User: The target is a DUF2442 domain-containing protein from Cyanobacteriota.

Target sequence: MKPERIVSAKAIDDNTLIVKFANLAIKKYNISKLLENPMFAMLSNPGFFRNFKIEPGGYALVWNEDIDISEYELWQNGVSCTDEEIEEYIESIHHSFGGEHDRARII

Starting nanobody: QVQLQESGGGLVQPGGSLRLSCAASGSISRFNAMGWYRQAPGKQRELVAAIYGKRYPEYADSVKGRFTISRDNAKNTVYLQMNSLKPEDTAVYYCTAYSNEDDEQYWGQGTQVTVSS

Backbone model:
């Protein structure tokens, strides 16, 4: 399975991301294992963790110039969401006026 | 193993309507999302609409209020009702579906929609 570009993402708690991909997949990604690497230590701060951007083109989630998580990592090590989690996420995108990072195109 | 078959495309006057259908057949019992992309000549393929489950549609800004996506999960079929069609809606429309069962996205062969006076 080849990785797909990131279309939108949200932190759903202090250590879990939910990520929507261009192929319509939605996956959860838990950062706890990444926190074992000192490079990612700042992500243990919930305020910092929640404050990310999607790199133009959908290639990564970026917190700063030193800390990012690639679309490949999110795809390879993400897990499937339940229908309830998918529905809550889709509703949150539609309720979040201007807070969504949305790239709906595939190229 | 999985086939998506579109129907309902054609030629229509501006302001007219078309209804696209796409039925999935094969080994996948359930699709978490189904939707429609379109591609006009010389342009990048773009999402038109997707529906998650039965009740959670998503639309491109350019089609909101004019297009309605729906699905019949028992038939593994997705529909796109296209109203108030404009020349810029002219494109090949591709059905797509994604399943958690195999983490695969599937595509139809496409159906031409042409809006021209």
């Amino acid at each position: 399975m080849k990785p797909e570009r990131i279309v939108s993402a949200k932190a759903i708690d202090d250590n879990t991301l939910i990520v929507k991909f261009a192929n319509l997949a939605i996956k959860k990604y838990n950062i706890s294992k990444l926190l074992e690497n000192p490079m990612f230590a700042m992500l243990s701060n919930p305020g910092f963790f929640r404050n990310f951007k999607i790199e133009p083109g959908g290639y990564a989630l970026v917190w700063n110039e030193d800390i990012d998580i690639s679309e490949y990592e999110l795809w390879q090590n993400g897990v499937s969401c339940t229908d309830e989690e998918i529905e809550e996420y889709i509703e949150s995108i539609h309720h979040s006026f201007g807070g969504e990072h949305d790239r709906a195109r595939i190229i | 193993q999985v086939q998506l078959q579109e129907s309902g495309g054609g030629l229509v006057q501006p302001g007219g309507s078309l209804r696209l259908s796409c039925a999935a057949s094969g080994s996948i019992s359930r699709f978490n999302a189904m939707g429609w992309y379109r591609q006009a000549p010389g342009k990048q393929r773009e999402l038109v609409a997707a529906i998650y489950g039965k009740r959670y549609p998503e639309y491109a800004d350019s089609v909101k209020g004019r297009f309605t996506i729906s699905r019949d999960n028992a038939k593994n079929t997705v529909y796109l009702q296209m109203n108030s069609l404009k020349p810029e809606d002219t494109a090949v429309y591709y059905c797509t579906a994604y399943s958690n069962e195999d983490d695969e996205q599937y595509w139809g062969q496409g159906t031409q929609v042409t809006v021209s006076s």

Advisor: However plausible they seem, the structures and binding effects described here are computed, not measured.

User: What do the nanobody edits Y52H and E104T do together?

Advisor: The mutant ranks about the same, so the starting design remains the reference. In CDR2, H52 keeps tyrosine's contacts with target I26, I86 and I90 and trades K20 for L24 as the pose shifts. In CDR3, T104 touches target M1, just as glutamate does.

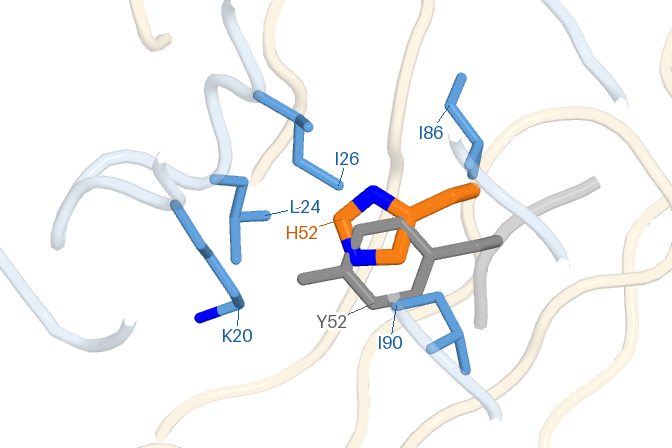
Y52H beside target K20, L24, I26, I86 and I90, with the old side chain gray, the new one orange and target residues blue. These views use one predicted model apiece and draw its polar contacts as dashes; the description keeps to bonds found in a majority of the models.

User: What about K54E?

Advisor: Predicted affinity is essentially unchanged, and the reference stays. Neither residue at this CDR2 position holds a steady target contact, which may be why reversing the charge matters little.

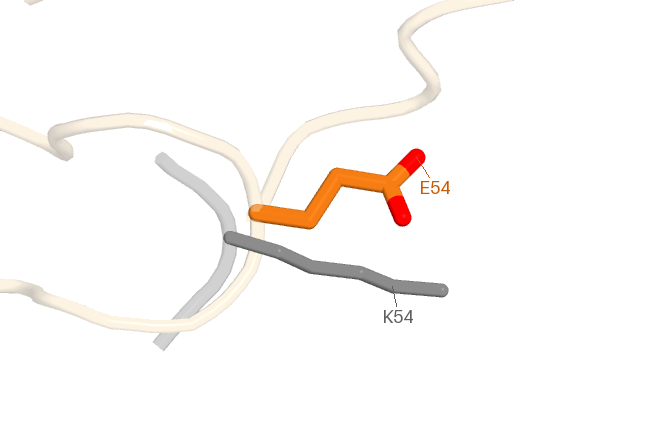
K54E, with no target residue near enough to draw.

User: And Y52F with Y98F?

Advisor: Predicted affinity increases, making this mutant the reference. F52 adds target L24 to K20, I26, I86 and I90, while F98 in CDR3 still rests against target N23, L24, A25 and W75. Binder N32 gains a hydrogen bond to target D83. Dropping the hydroxyls while keeping the rings plausibly suits these largely nonpolar patches, though this pair cannot separate the two effects.

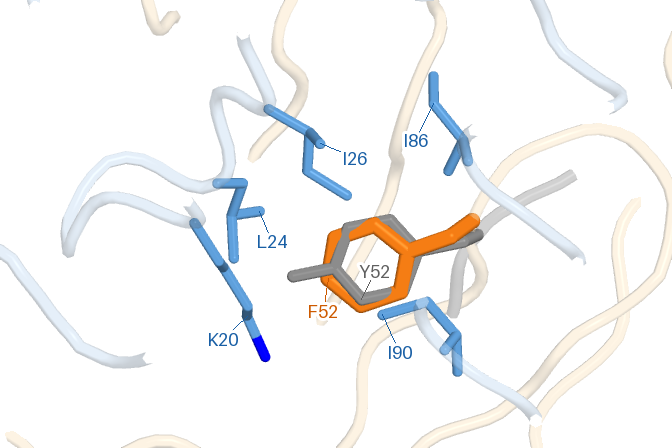
Y52F among target K20, L24, I26, I86 and I90.

User: How does Q105E fare?

Advisor: It ranks far worse than the reference. E105 in CDR3 keeps glutamine's contact with target N23 and adds a hydrogen bond to it, but brings a negative charge near target E4. The pose shifts, and binder D103 loses target W75. Repulsion may outweigh the new bond and the packing gained elsewhere.

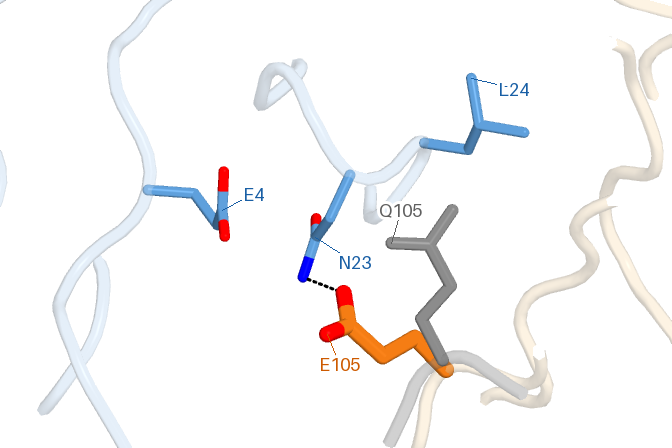
Q105E with target E4, N23 and L24.

User: What happens with F98H and Q105M?

Advisor: The calculation strongly disfavors them. In the reference, F98 lies against target N23, L24, A25 and W75, and Q105 against N23. The mutant cannot be placed reliably, so its contacts are unknown. A more polar ring may suit that patch poorly, but either edit could be responsible.

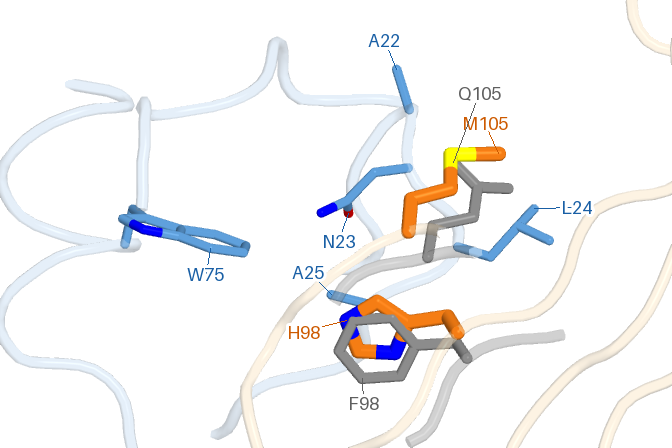
F98H and Q105M with target A22, N23, L24, A25 and W75.

User: And A50K plus T96Y?

Advisor: Predicted affinity decreases sharply. Binder A50 in CDR2 and T96 in CDR3 only graze target L24, and the mutant has no dependable pose. There may be too little room for a long, charged lysine or a bulky tyrosine.

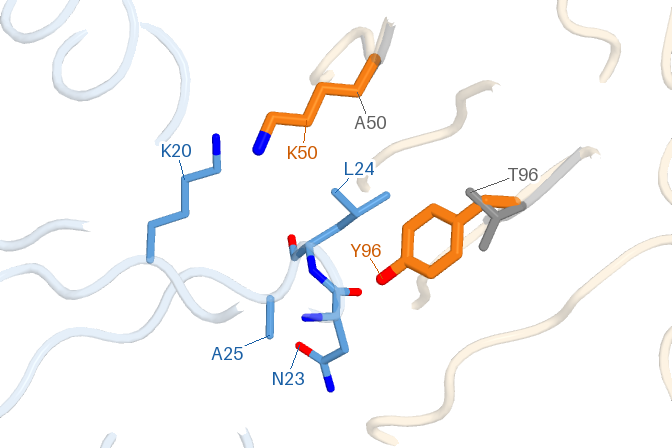
A50K and T96Y laid onto the reference pose, with target K20, N23, L24 and A25.

User: What does K54S with F98L give?

Advisor: This mutant ranks far lower. The reference has a backbone hydrogen bond from K54 to target E87, along with the F98 ring beside target L24 and W75. No trustworthy arrangement emerges after the edits. Losing the ring is the likelier cause, since serine retains the backbone groups.

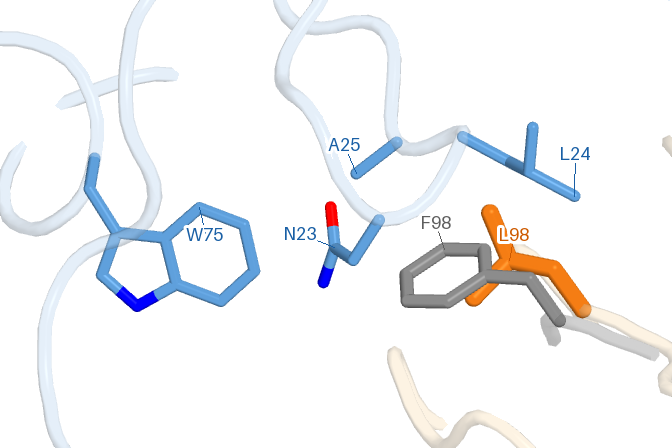
F98L beside target N23, L24, A25 and W75.

User: How about F98Q with Q105F?

Advisor: The pair is computed to be highly unfavorable. Both original residues touch target N23, but where their replacements sit is uncertain. A ring at binder position 105 apparently cannot make up for a polar, flexible side chain at 98.

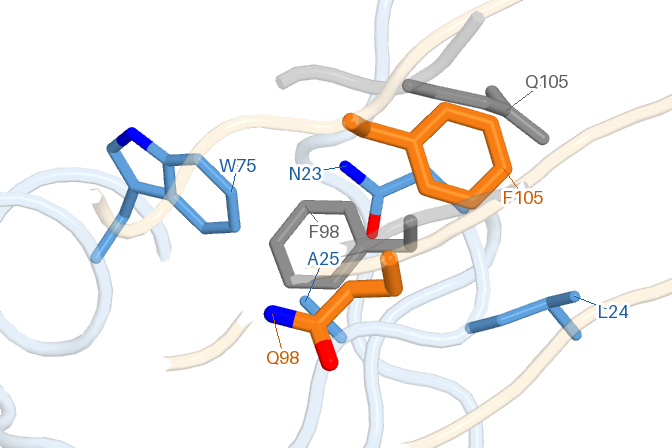
F98Q and Q105F with target N23, L24, A25 and W75.

User: And Q105L alone?

Advisor: It ranks worse. Leucine keeps the contact with target N23 and adds L24, which binder A50 now also meets. These gains do not explain the decline, though glutamine's neutral amide may be a better neighbor for the target's asparagine.

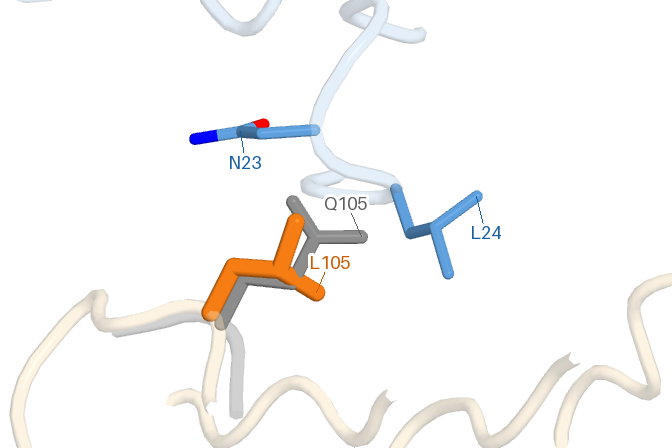
Q105L next to target N23 and L24.

User: What does F98L do by itself?

Advisor: Predicted affinity decreases steeply, with no reliable pose, so the drop does not require K54S. Leucine is hydrophobic too, which suggests that spanning target N23, L24, A25 and W75 takes a broad, flat ring.

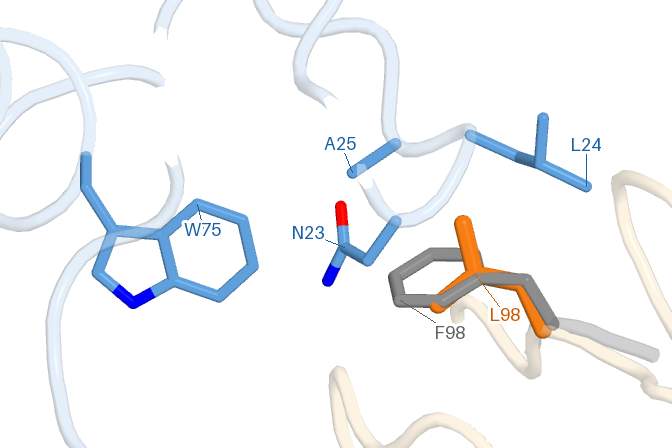
F98L with target N23, L24, A25 and W75.

User: What about F52I and F98D?

Advisor: They are heavily disfavored by the calculation. Both rings adjoining target L24 are gone, and the new contacts cannot be assigned. Burying aspartate against nonpolar groups is probably costly, while the effect of F52I remains unresolved.

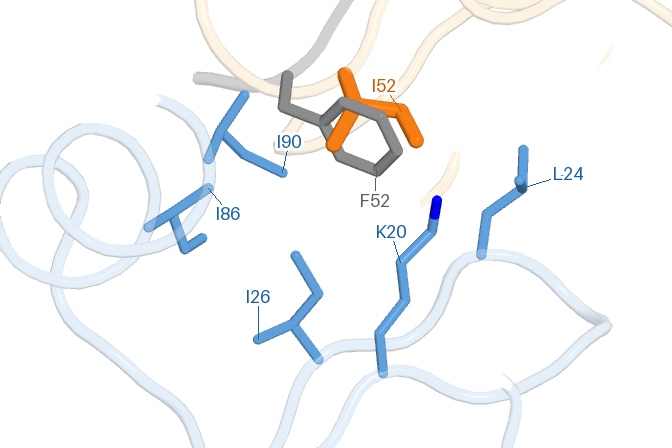
F52I among target K20, L24, I26, I86 and I90.

User: And K54E together with E104T?

Advisor: This mutant ranks higher and becomes the reference. Position 54 loses its backbone hydrogen bond to target E87, and position 104 has no steady contact before or after. However, the pose shifts and binder R55 forms a salt bridge with target E87, so the benefit may be indirect. Both edits appear in earlier mutants that rank level with the start, and neither can take sole credit.

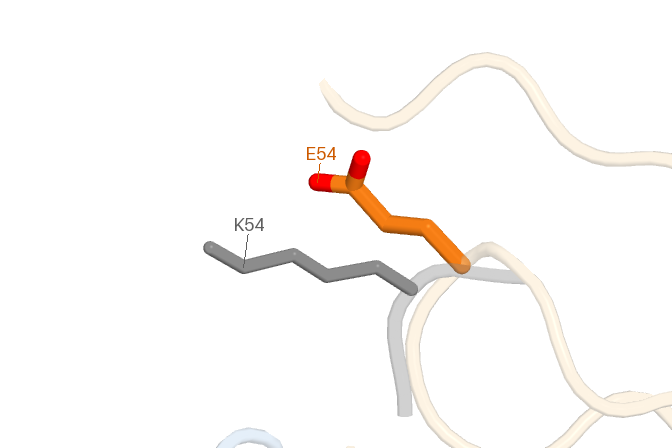
K54E, with the old binder laid onto the new pose and no target residue close enough to draw.

User: How do R55Y and Y56E fare?

Advisor: Predicted affinity decreases. In CDR2, Y55 exchanges the salt bridge to target E87 for packing against I90 and H94. E56 leaves target E87 and I90, pairing with K20, hydrogen-bonding to Y89 and touching I93. The shifted pose adds some CDR1 contacts, but binder R30 loses its salt bridge to target D83, and binder F98 and N100 lose target W75 and S80, respectively. The losses seem to outweigh the gains.

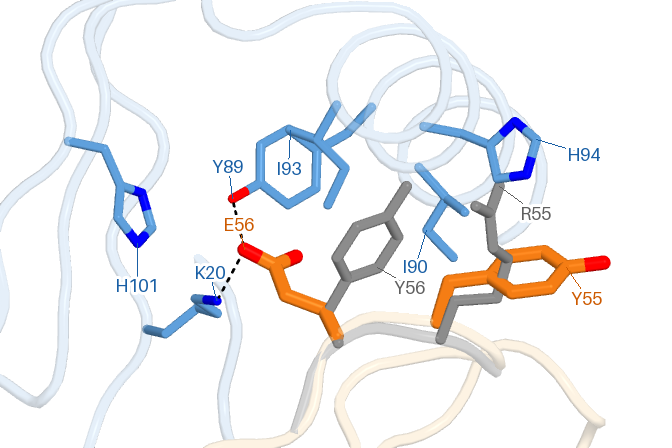
R55Y and Y56E, with the old binder laid onto the new pose, near target K20, Y89, I90, I93 and H94.

User: What about Y56I?

Advisor: The calculation favors it, and it becomes the reference. Isoleucine keeps tyrosine's contacts with target E87 and I90 and adds E91. As the pose adjusts, binder F52 regains target I86 and I90, and framework L47 reaches target I106. A compact, branched side chain may let CDR2 settle better against this helix.

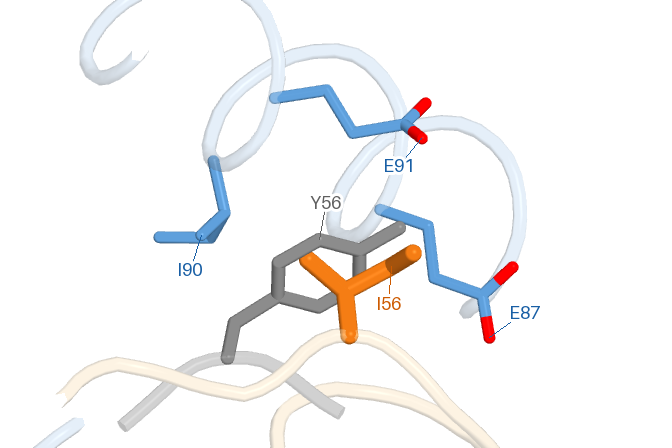
Y56I beside target E87, I90 and E91.

User: And F52Y?

Advisor: It ranks lower, so F52 stays. Tyrosine holds target L24, I26, I86 and I90 but loses K20. The pose shifts, and although binder I56 gains contacts, binder N32 loses its hydrogen bond to target D83 and binder L47 leaves target I106. Only a hydroxyl is added, suggesting that this patch prefers the plain ring.

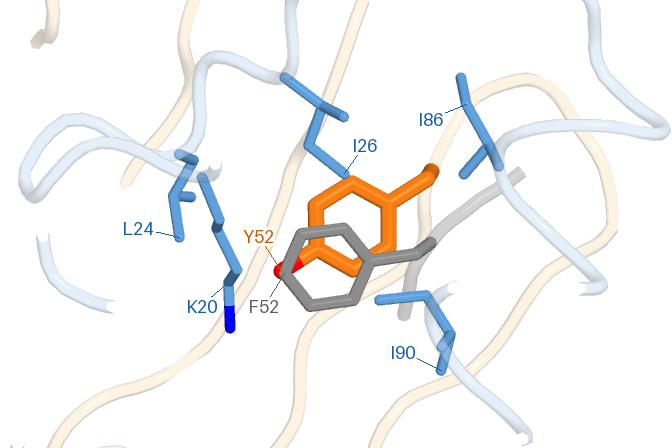
F52Y among target K20, L24, I26, I86 and I90.

User: What do F98I and Q105H do?

Advisor: They are computed to be very unfavorable. I98 retains target L24 and A25 but no longer reaches N23 or W75. H105 still touches target N23 and adds a hydrogen bond to its backbone. Elsewhere, binder A33 loses target L24 and binder D103 loses target W75. The result fits a need for the ring at 98, though H105 may contribute.

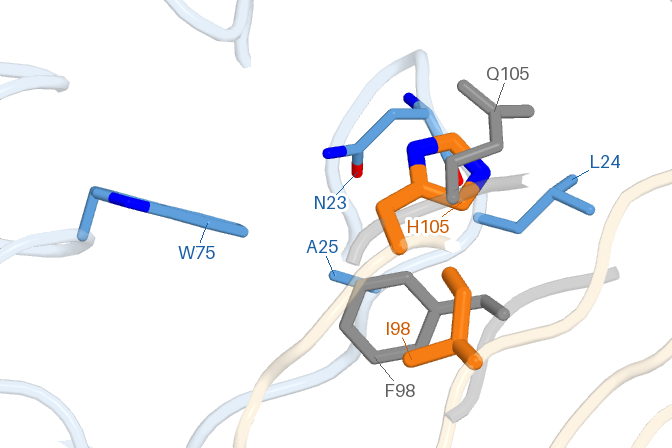
F98I and Q105H with target N23, L24, A25 and W75.

User: Which design ranks best overall?

Advisor: The one carrying Y52F, K54E, Y56I, Y98F and E104T. It ranks far better than the start, and its interface is predicted with confidence.

Final sequence: QVQLQESGGGLVQPGGSLRLSCAASGSISRFNAMGWYRQAPGKQRELVAAIFGERIPEYADSVKGRFTISRDNAKNTVYLQMNSLKPEDTAVYYCTAFSNEDDTQYWGQGTQVTVSS

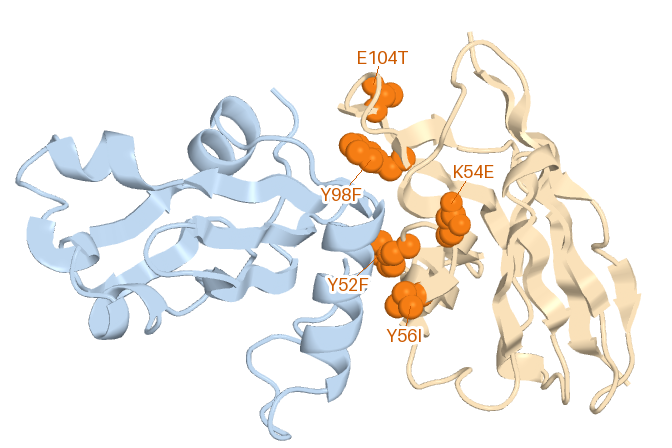
The whole final complex, with the target pale blue, the binder pale orange and side chains that differ from the start as orange spheres.

User: What does this target want from a binder?

Advisor: The predictions favor two phenylalanines around target L24. Binder F52 covers target I26 and the helix residues I86 and I90, while binder F98 spans target N23, A25 and W75. They also favor isoleucine at binder position 56, against the helix, and neutral glutamine at 105, beside target N23.

Complementary charges surround this core in the final model. Binder R30 pairs with target D83, binder R55 with target E87 and E91, binder E58 with target K20, and binder D103 with target K27, although no single edit tests these pairs.

Above all, the predictions argue against giving up the six-membered ring at binder position 98, since every mutant without it ranks far worse. They also disfavor tyrosine at 52 and glutamate or leucine at 105, as well as enlarging 50 and 96 together or combining R55Y with Y56E. Several of those mutants gain contacts, so extra contacts alone are a poor guide to predicted affinity.